# Shaping a nanobody against ferrous iron transport protein A

Our target is ferrous iron transport protein A from Gammaproteobacteria.

Target sequence: MNLGNLAAGDVAIVVKVRSQSAALVDQLAARGIHPGAQISVLRHGDPIAVALEETRWAMSKEHADHIEVSVIEAPCPT

Starting nanobody, with both chains numbered sequentially: QVQLVETGGGLVQAGGSLRLSCAASGSSFSIITMGWFRQAPGKEREFVATITSRGGSTYYADSVKGRFTISRDNGKNMVYLQMHSLKPEDTAIYYCAAFVRLGGDPLRAQTYWGQGTQVTVSS

Here is the predicted structure of the unmutated complex.
């Protein structure tokens, strides 16, 4: 499953970055997106807003679709 | 705080099997997922498998799918990785991980790692 397809409130673990672009892989890794990183989705869309290691930032859905993830929690309805 | 202890690593011939165990101690109600990662010398850490605390949903890396099974002990903070059909490329230090979300805050995610257990697969 790709990060770009997650909904707000989802929590996921990075499995790997699927890209032939070494620049994109390096750019994401510099932001902490590497295997084992825990990402929370703050807002679904394009751009997608995420929380990672107490930092918020946004990325294009195109970039997020290169990030394979394992969904580990989805929000529980009130 | 969560403390993780891995056991079960060792030397095994190709085609063989091993079962890794991970015991988590500390506050278990804050752990949302446990999993296994591995790292061979000179390589980056590789995802192996995760299992969620709620519902027991599993996810596997393509390289281990069909050969490895992650499971958990109901009511206990134990996670297992059953490995079959081992290959020399499975040789690595295997790390247990616990993924925690403090107070439900998406900015308060924590990951705890064990010390690792060596798995060596000889050809």
């Amino acid at each position: 499953m790709n990060l770009g397809n997650l909904a707000a409130g989802d929590v996921a673990i990075v499995v790997k970055v699927r890209s032939q672009s070494a620049a994109l892989v390096d750019q994401l890794a510099a932001r902490g997106i590497h295997p084992g990183a825990q990402i929370s989705v703050l807002r679904h869309g394009d751009p997608i807003a995420v929380a990672l290691e107490e930092t918020r930032w946004a990325m294009s859905k195109e970039h997020a679709d290169h990030i394979e993830v394992s969904v580990i929690e989805a929000p529980c309805p009130t | 705080q969560v403390q993780l202890v891995e056991t079960g690593g060792g030397l095994v011939q190709a085609g063989g099997s091993l079962r890794l165990s991970c015991a988590a101690s500390g506050s278990s109600f804050s752990i949302i997922t446990m999993g296994w990662f591995r790292q061979a010398p000179g390589k980056e850490r590789e995802f192996v498998a995760t299992i969620t605390s709620r519902g027991g949903s599993t996810y596997y890396a393509d390289s281990v799918k069909g050969r490895f099974t992650i499971s958990r002990d109901n009511g206990k903070n134990m996670v297992y990785l059953q490995m079959h059909s081992l290959k020399p490329e499975d040789t690595a230090i295997y790390y247990c991980a616990a993924f925690v979300r403090l107070g439900g805050d998406p900015l308060r995610a924590q990951t705890y790692w064990g010390q690792g257990t060596q798995v060596t697969v000889s050809s």

Every structure and effect we discuss comes from computation, and none from experiment.

## The rim of CDR2 and CDR3

We begin with p.Ser57Asn/p.Arg108Lys, and the predicted verdict is an equivalent binder. Neither binder position holds the target to begin with. Asn57 stays free, and Lys108 only grazes target Glu54. Binder Arg101 loses its salt bridge to target Glu73, at no evident net cost. We keep the starting design as our baseline.

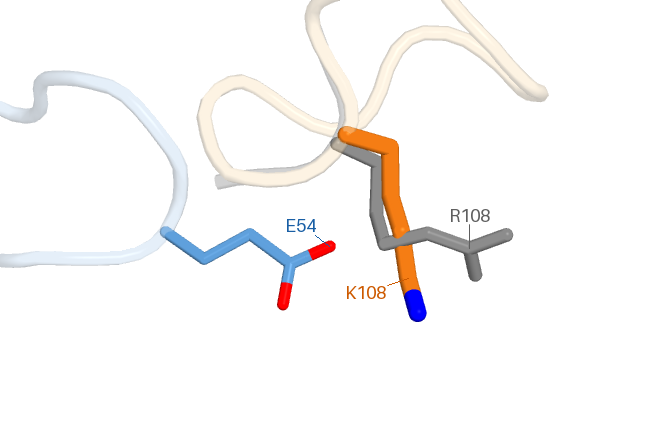
Close-up of p.Arg108Lys, with the old side chain in gray, the new one in orange and target Glu54 in blue. These views use one predicted model apiece and draw its polar contacts as dashes; the description keeps to bonds found in a majority of the models.

Next, p.Ser53Asn leaves predicted affinity about where it is. Neither serine nor asparagine makes a lasting contact from this CDR2 position, so the target presumably has little way to tell them apart.

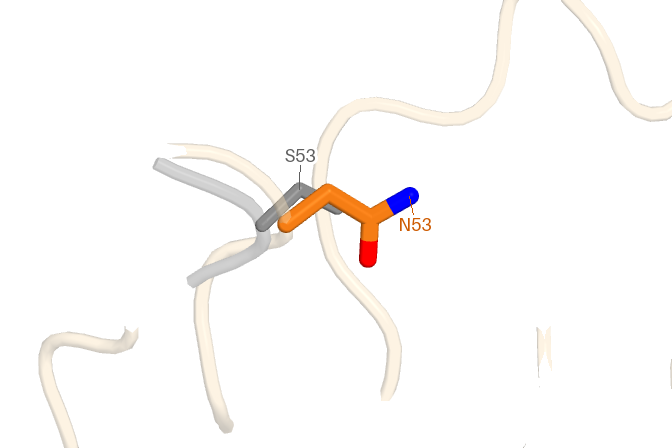
Close-up of p.Ser53Asn, with no target residue near enough to be drawn.

## The hydrophobic patch and its neighbours

With p.Phe99Tyr/p.Asp105Asn, computed affinity roughly matches the baseline. In CDR3, Phe99 rests against target Ile13 and Ile72. Tyrosine preserves that nonpolar contact, reaches target Gln38 and hydrogen-bonds to the backbone of target Gly36. Binder position 105 stays unengaged, while Arg101 trades contact with target Val11 for packing against Glu73. An extra hydrogen bond, then, need not bring a gain.

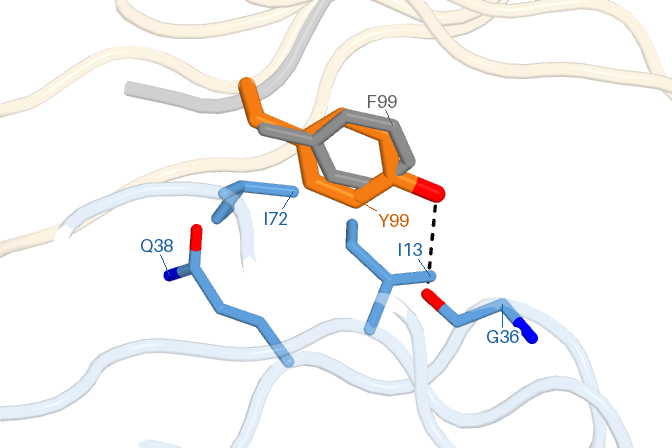
Close-up of p.Phe99Tyr with target Ile13, Gly36, Gln38 and Ile72.

For p.Thr50Leu/p.Leu107Phe/p.Gln110Ile, the predicted verdict is an impaired binder. Leu50 touches target Ile13 but lacks the hydroxyl that bonded to target Ser70. Phe107 spreads from target Arg56 onto Ala51 and Glu54, while Ile110 gives up a backbone hydrogen bond to target Gln38. Binder Tyr59 also lets go of target Val15, Glu68 and Ser70. The added nonpolar contact apparently cannot repay these losses.

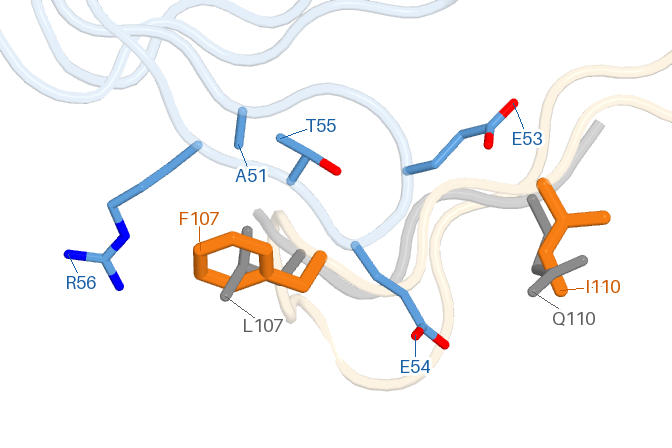
Close-up of p.Leu107Phe/p.Gln110Ile with target Ala51, Glu53, Glu54, Thr55 and Arg56.

Now p.Thr50Ser/p.Phe99His, which greatly weakens predicted affinity. The complex is too uncertain for us to read new contacts. Serine retains a hydroxyl, whereas histidine is smaller and more polar than phenylalanine. I would suspect a poor match to the target's isoleucines, though the edits are not separated.

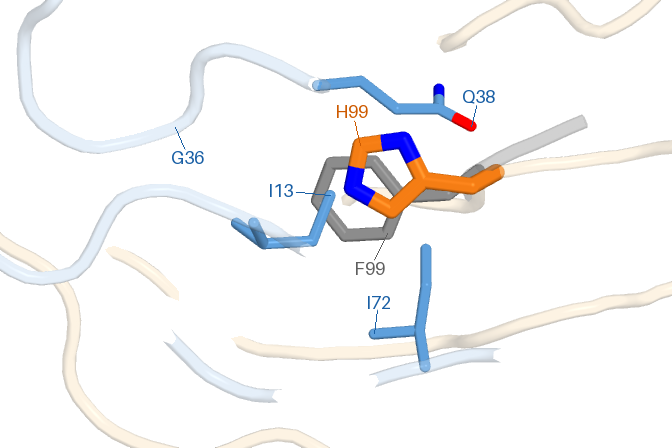
Close-up of p.Phe99His, laid onto the earlier design's pose, with target Ile13, Gly36, Gln38 and Ile72.

Under p.Arg54Ile/p.Phe99Pro/p.Arg101Tyr, modelled affinity falls far below the baseline, again without a reliable placement. Binder Arg54 has no stable contact to lose. Proline, however, removes the aromatic ring at 99 and constrains the backbone, and Tyr101 cannot form a salt bridge with target Glu73. Either could contribute.

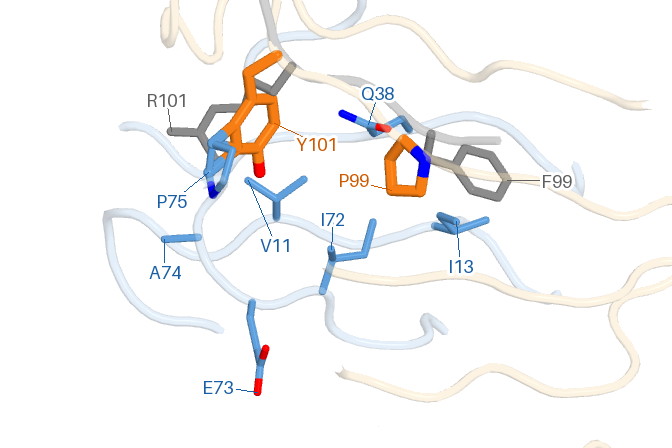
Close-up of p.Phe99Pro/p.Arg101Tyr with target Val11, Ile13, Gln38 and Ile72 through Pro75.

## Along the target's C-terminal stretch

Take p.Gly103Arg/p.Thr111Ser. The predicted verdict is an improved binder. Where glycine made no contact, Arg103 lies against target Pro75 and hydrogen-bonds to the backbone of Cys76. Ser111 gives up threonine's faint touch on target Gly36 and Gln38.

The whole pose shifts as well. Binder Thr33 and Thr52 engage target Glu73, while Arg101 loses its salt bridge there and Leu107 leaves target Arg56. The gain may belong to this rearrangement as much as to either side chain. Both edits enter the baseline.

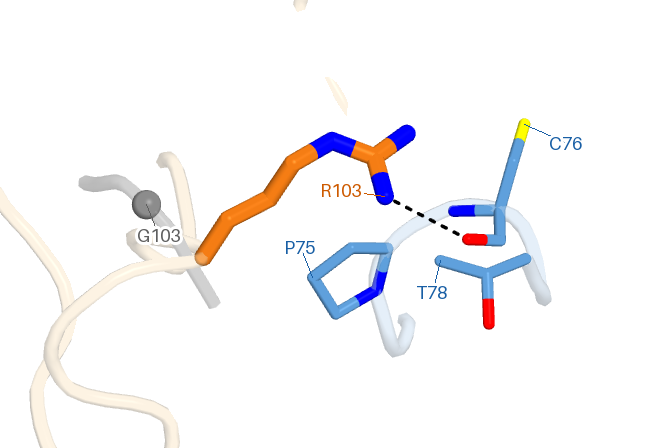
Close-up of p.Gly103Arg, with the old binder laid onto the new pose, showing target Pro75, Cys76 and Thr78.

On that background, p.Ile32Ala improves predicted affinity. In CDR1, Ile32 leans on target Glu73 and Pro75. Alanine makes no lasting contact, and binder Ser53 loses a hydrogen bond to that glutamate. Lost contacts do not explain a gain, although a smaller residue may let the loops settle more comfortably. We carry Ala32 forward.

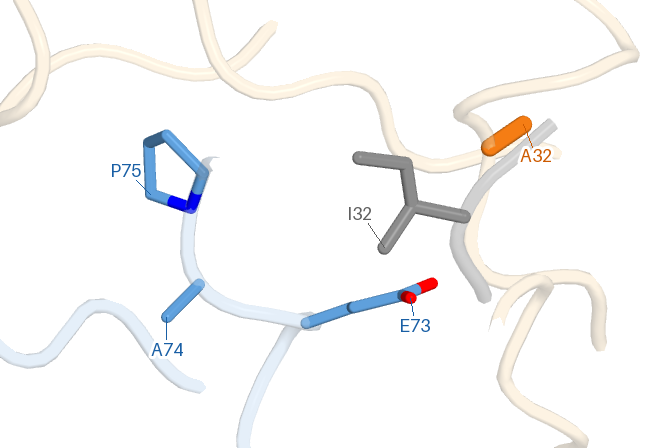
Close-up of p.Ile32Ala with target Glu73, Ala74 and Pro75.

With p.Arg54Tyr/p.Ala109Gln, computed affinity drops below the baseline. Binder Arg54 by now lies along target Glu73 and Cys76, its backbone bonded to the glutamate, which tyrosine merely brushes. Gln109 bonds to target Ser40 and contacts Val11 and Gln38, but gives up alanine's backbone bond to Gln38 and its contact with Ile72. Binder Thr33 also releases target Ile72 and Glu73. The exchange seems unfavorable overall, and we set it aside.

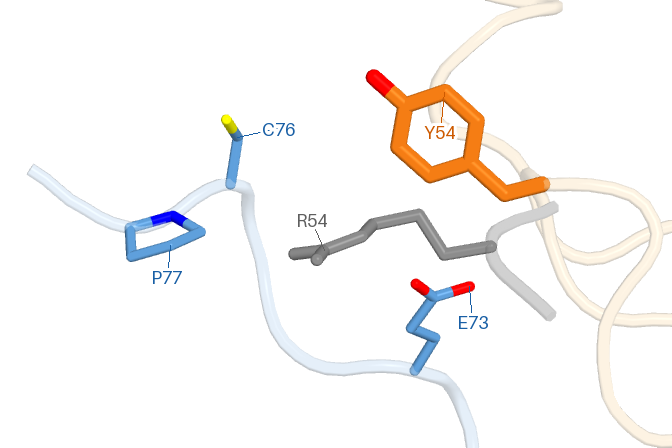
Close-up of p.Arg54Tyr with target Glu73, Cys76 and Pro77.

## CDR1 and CDR2 against the strand from Glu68 to Glu73

For p.Tyr59Trp/p.Pro106His, the predicted verdict is a weaker binder. Look at what binder Tyr59 does: it contacts target Val15, Glu68 and Ser70, and hydrogen-bonds to Glu68 and the backbone of Met1. Tryptophan, bulkier and without a hydroxyl, keeps only Ser70. Binder position 106 is marginal with either residue, so the tyrosine's loss is the likelier cause.

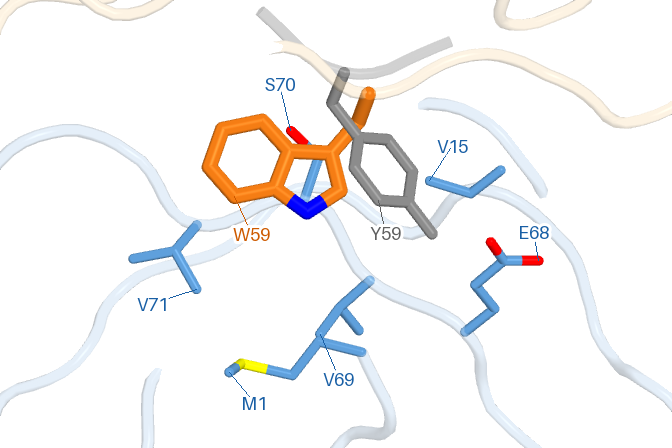
Close-up of p.Tyr59Trp with target Met1, Val15 and Glu68 through Val71.

The variant p.Thr50Asp/p.Arg54Lys/p.Phe99Glu sharply weakens predicted affinity and yields no trustworthy complex. Lysine preserves the charge at 54. The other edits put carboxylates where the binder met target Ser70, Ile13 and Ile72. Burying charge beside nonpolar side chains is costly, which is a plausible explanation here.

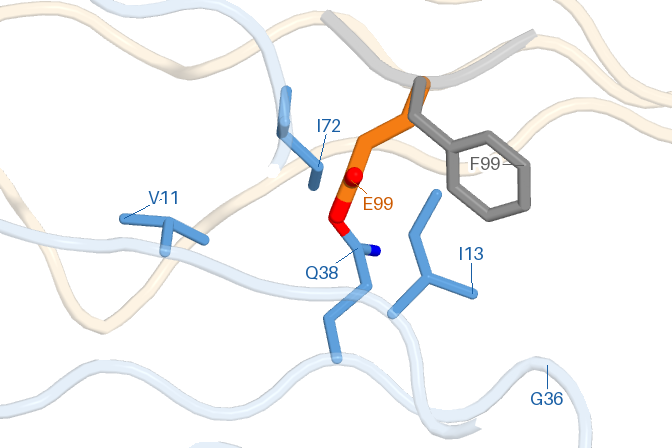
Close-up of p.Phe99Glu, laid onto the earlier design's pose, with target Val11, Ile13, Gly36, Gln38 and Ile72.

With p.Arg54Asn/p.Tyr59Leu, expected affinity is far lower than the baseline's. Asn54 loses the backbone bond to target Glu73 and hardly reaches it. Leu59 retains only target Ser70, having neither tyrosine's length nor its hydroxyl. Binder Thr33 disengages too, and a restored bond from Ser53 to target Glu73 evidently does not compensate.

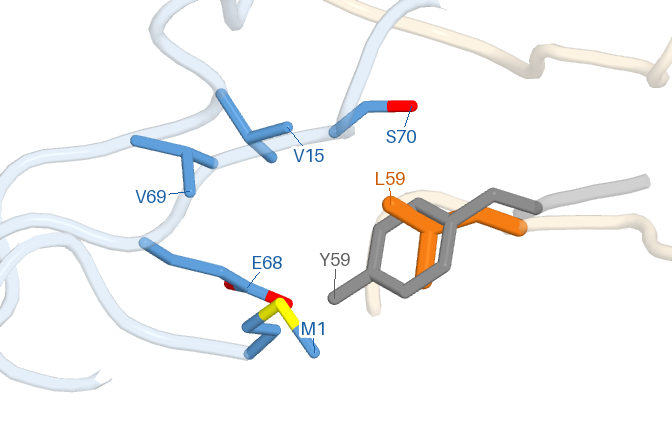
Close-up of p.Tyr59Leu with target Met1, Val15, Glu68, Val69 and Ser70.

Here is a single edit, p.Thr33Ile, and the predicted verdict is a severely impaired binder. Threonine touches target Ile72 and hydrogen-bonds to the backbone of Glu73. Isoleucine keeps only the nonpolar contact. The disturbance spreads: binder Phe47 leaves target Ser70, Arg54 loses its bond to target Glu73, and Tyr59 its bond to target Met1. A bulkier, purely nonpolar residue seems to fit badly against this strand.

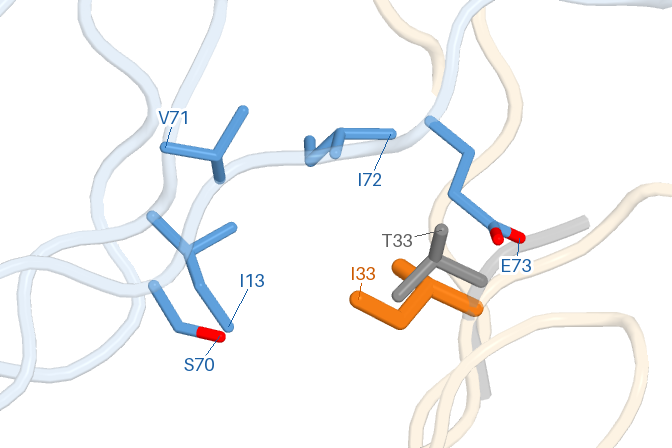
Close-up of p.Thr33Ile with target Ile13 and Ser70 through Glu73.

By comparison with the baseline, p.Ile31Leu/p.Arg103Thr leaves predicted affinity essentially unchanged. Either residue at 31 only skims target Glu73. Binder Arg103 now just brushes target Pro75 and Cys76, so threonine has little to lose by making no contact. Binder Ala109 also drops its backbone bond to target Gln38. We retain Ile31 and Arg103.

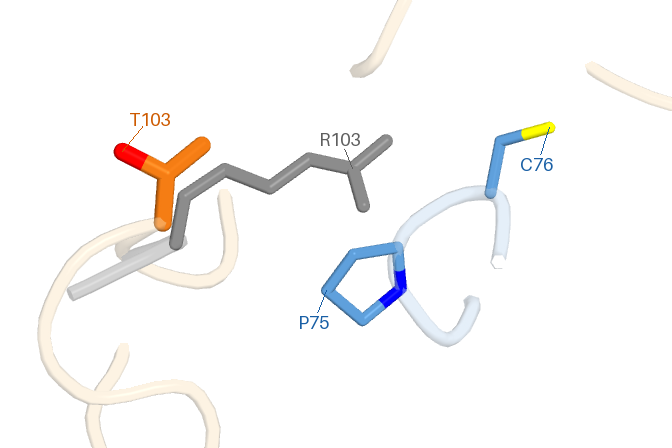
Close-up of p.Arg103Thr with target Pro75 and Cys76.

With p.Arg54Gly/p.Tyr59Phe/p.Ser111Asp, modelled affinity decreases steeply. Gly54 loses the hold on target Glu73 and Cys76, and Asp111 abandons a slight touch on target Gln38. Phe59 differs from tyrosine only by the hydroxyl, yet it loses the hydrogen bonds and scarcely meets target Ser70. That hydroxyl may help seat the ring, though the accompanying edits prevent a clean test.

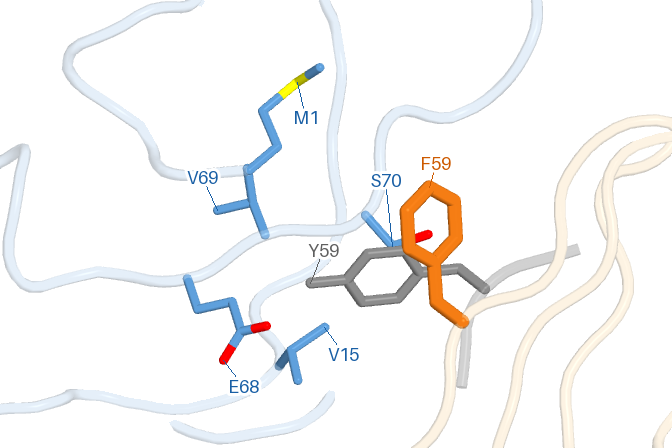
Close-up of p.Tyr59Phe with target Met1, Val15, Glu68, Val69 and Ser70.

## Between Ile72 and Ser40

Consider p.Thr33Gly/p.Arg101Val/p.Ala109Asn. The predicted verdict is a stronger binder. Gly33 gives up the bond to the backbone of target Glu73 and only grazes Ile72. Arg101 had stretched across target Val11, Ile72, Ala74 and Pro75 and bonded to the backbone of Gly9; the compact valine sits against Val11 and Glu73. Asn109 exchanges alanine's contacts with target Gln38 and Ile72 for a hydrogen bond to Ser40.

The pose moves again. Binder Phe37 meets target Pro35, Thr52 meets target Ile72, and Pro106 meets target Leu42, while CDR2 loses its backbone bonds to target Glu73. Smaller residues at 33 and 101 may permit a better seating, so Thr33's hydrogen bond is apparently dispensable in this context. We cannot divide the credit, and all three edits join the baseline.

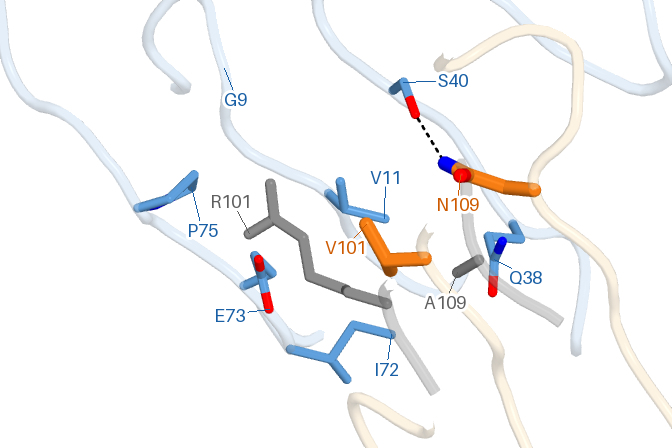
Close-up of p.Arg101Val/p.Ala109Asn with target Gly9, Val11, Gln38, Ser40, Ile72, Glu73 and Pro75.

Then p.Phe99Tyr/p.Val101Arg greatly weakens predicted affinity. Tyr99 keeps the target's isoleucines and again bonds to the backbone of Gly36. Arg101 forms a salt bridge with target Glu73 but leaves Val11, and binder Phe47 leaves target Ser70. These contacts hardly explain so large a drop. The same pair of residues was tolerated in the starting design, which suggests that their effect depends on the surrounding loops.

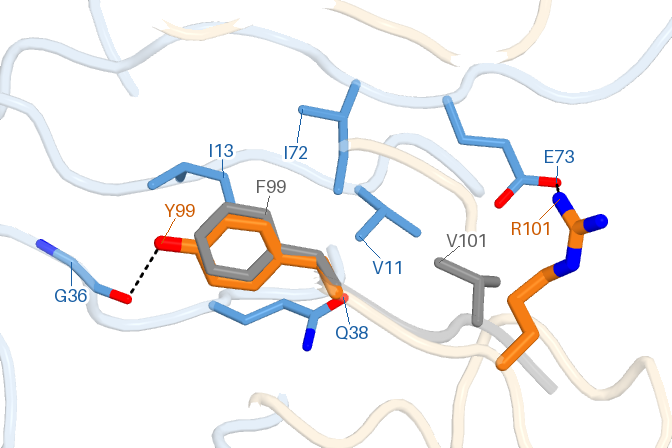
Close-up of p.Phe99Tyr/p.Val101Arg with target Val11, Ile13, Gly36, Gln38, Ile72 and Glu73.

With p.Phe99Leu/p.Leu107Phe/p.Asn109Arg, computed affinity falls far short of the baseline, and no dependable pose emerges. Leucine at 99 is nonpolar but offers the target's isoleucines no ring. The other edits enlarge binder Leu107, which lies against target Ala51 and Glu54 through Arg56, and Asn109, the partner of target Ser40. Lost packing and crowding are both possible.

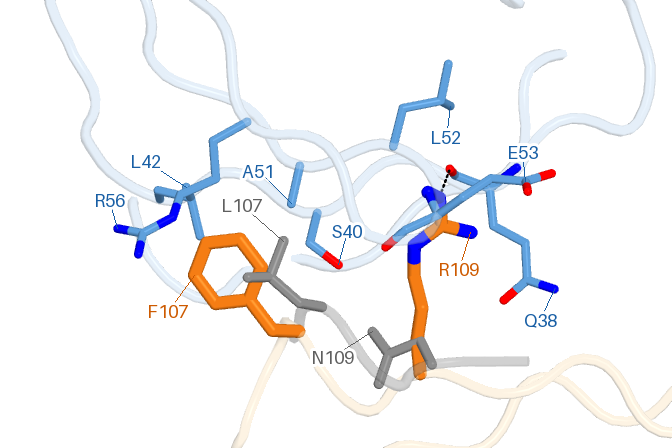
Close-up of p.Leu107Phe/p.Asn109Arg with target Gln38, Ser40, Leu42, Ala51, Leu52, Glu53 and Arg56.

For p.Tyr59Leu/p.Asn109Tyr/p.Gln110His, the predicted verdict is a much poorer binder. Leu59 again loses target Val15 and Glu68. Tyr109 trades the bond to target Ser40 for bonds to the backbone of Gln38 and Glu53, while position 110 remains peripheral. Binder Phe47 and Leu107 also slip from target Ser70 and Thr55, respectively. The new bonds seemingly cannot offset the lost anchoring.

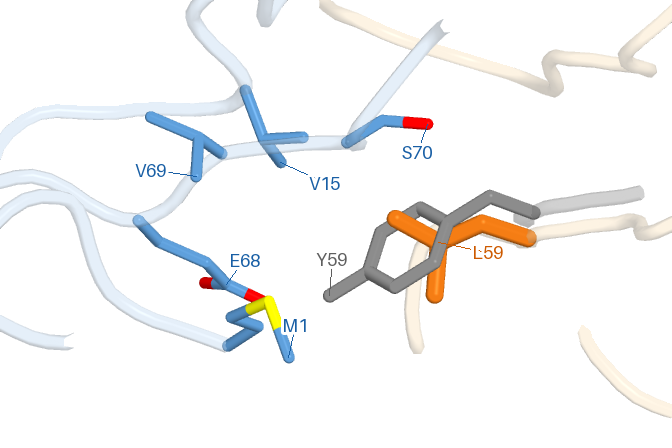
Close-up of p.Tyr59Leu with target Met1, Val15, Glu68, Val69 and Ser70.

## The complex as a whole

Our best design carries p.Ile32Ala/p.Thr33Gly/p.Arg101Val/p.Gly103Arg/p.Ala109Asn/p.Thr111Ser. It is predicted to bind far better than the start, with a confidently modelled interface.

Final sequence: QVQLVETGGGLVQAGGSLRLSCAASGSSFSIAGMGWFRQAPGKEREFVATITSRGGSTYYADSVKGRFTISRDNGKNMVYLQMHSLKPEDTAIYYCAAFVVLRGDPLRNQSYWGQGTQVTVSS

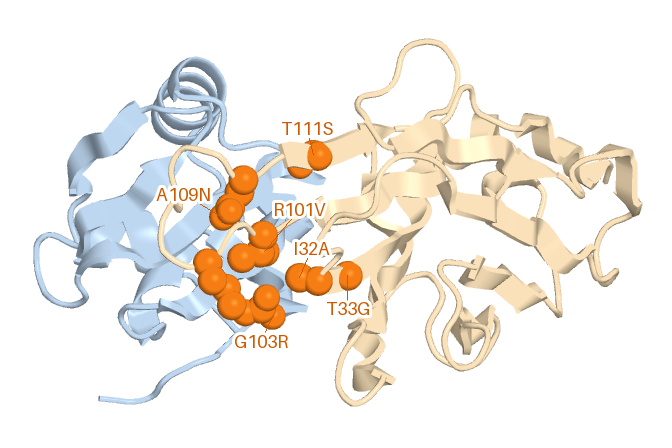
The whole final complex, with the target in pale blue, the binder in pale orange and side chains that differ from the start as orange spheres.

So what does this target want? The predictions favor an aromatic ring at binder position 99, preferably phenylalanine, over target Ile13 and Ile72. They favor Tyr59, with its ring on target Val15 and its hydroxyl toward Glu68, and Thr50 bonding to target Ser70. Every variant replacing Thr50 or Tyr59 fares worse, although always alongside other edits. The binder's framework supports this core, with Phe37, Arg45 and Trp113 around target Pro35 and Gly36, and Phe47 against target Val15 and Ser70.

Around the core, the predictions favor small residues at binder positions 32 and 33 and, in that setting, valine at 101 beside target Val11. Binder Asn109 supplies a modest polar partner for target Ser40, and Pro106 and Leu107 cover target Leu42 and the area around Arg56. Binder Arg103 ends up in a salt bridge with target Glu73, though its own contribution is unproven.

They argue against nonpolar bulk at 33, polar or nonaromatic residues at 99, and sacrificing the hydroxyl at 59. Finally, a new hydrogen bond or salt bridge is a poor guide on its own, because the predicted gains here seem to depend on how the loops sit together.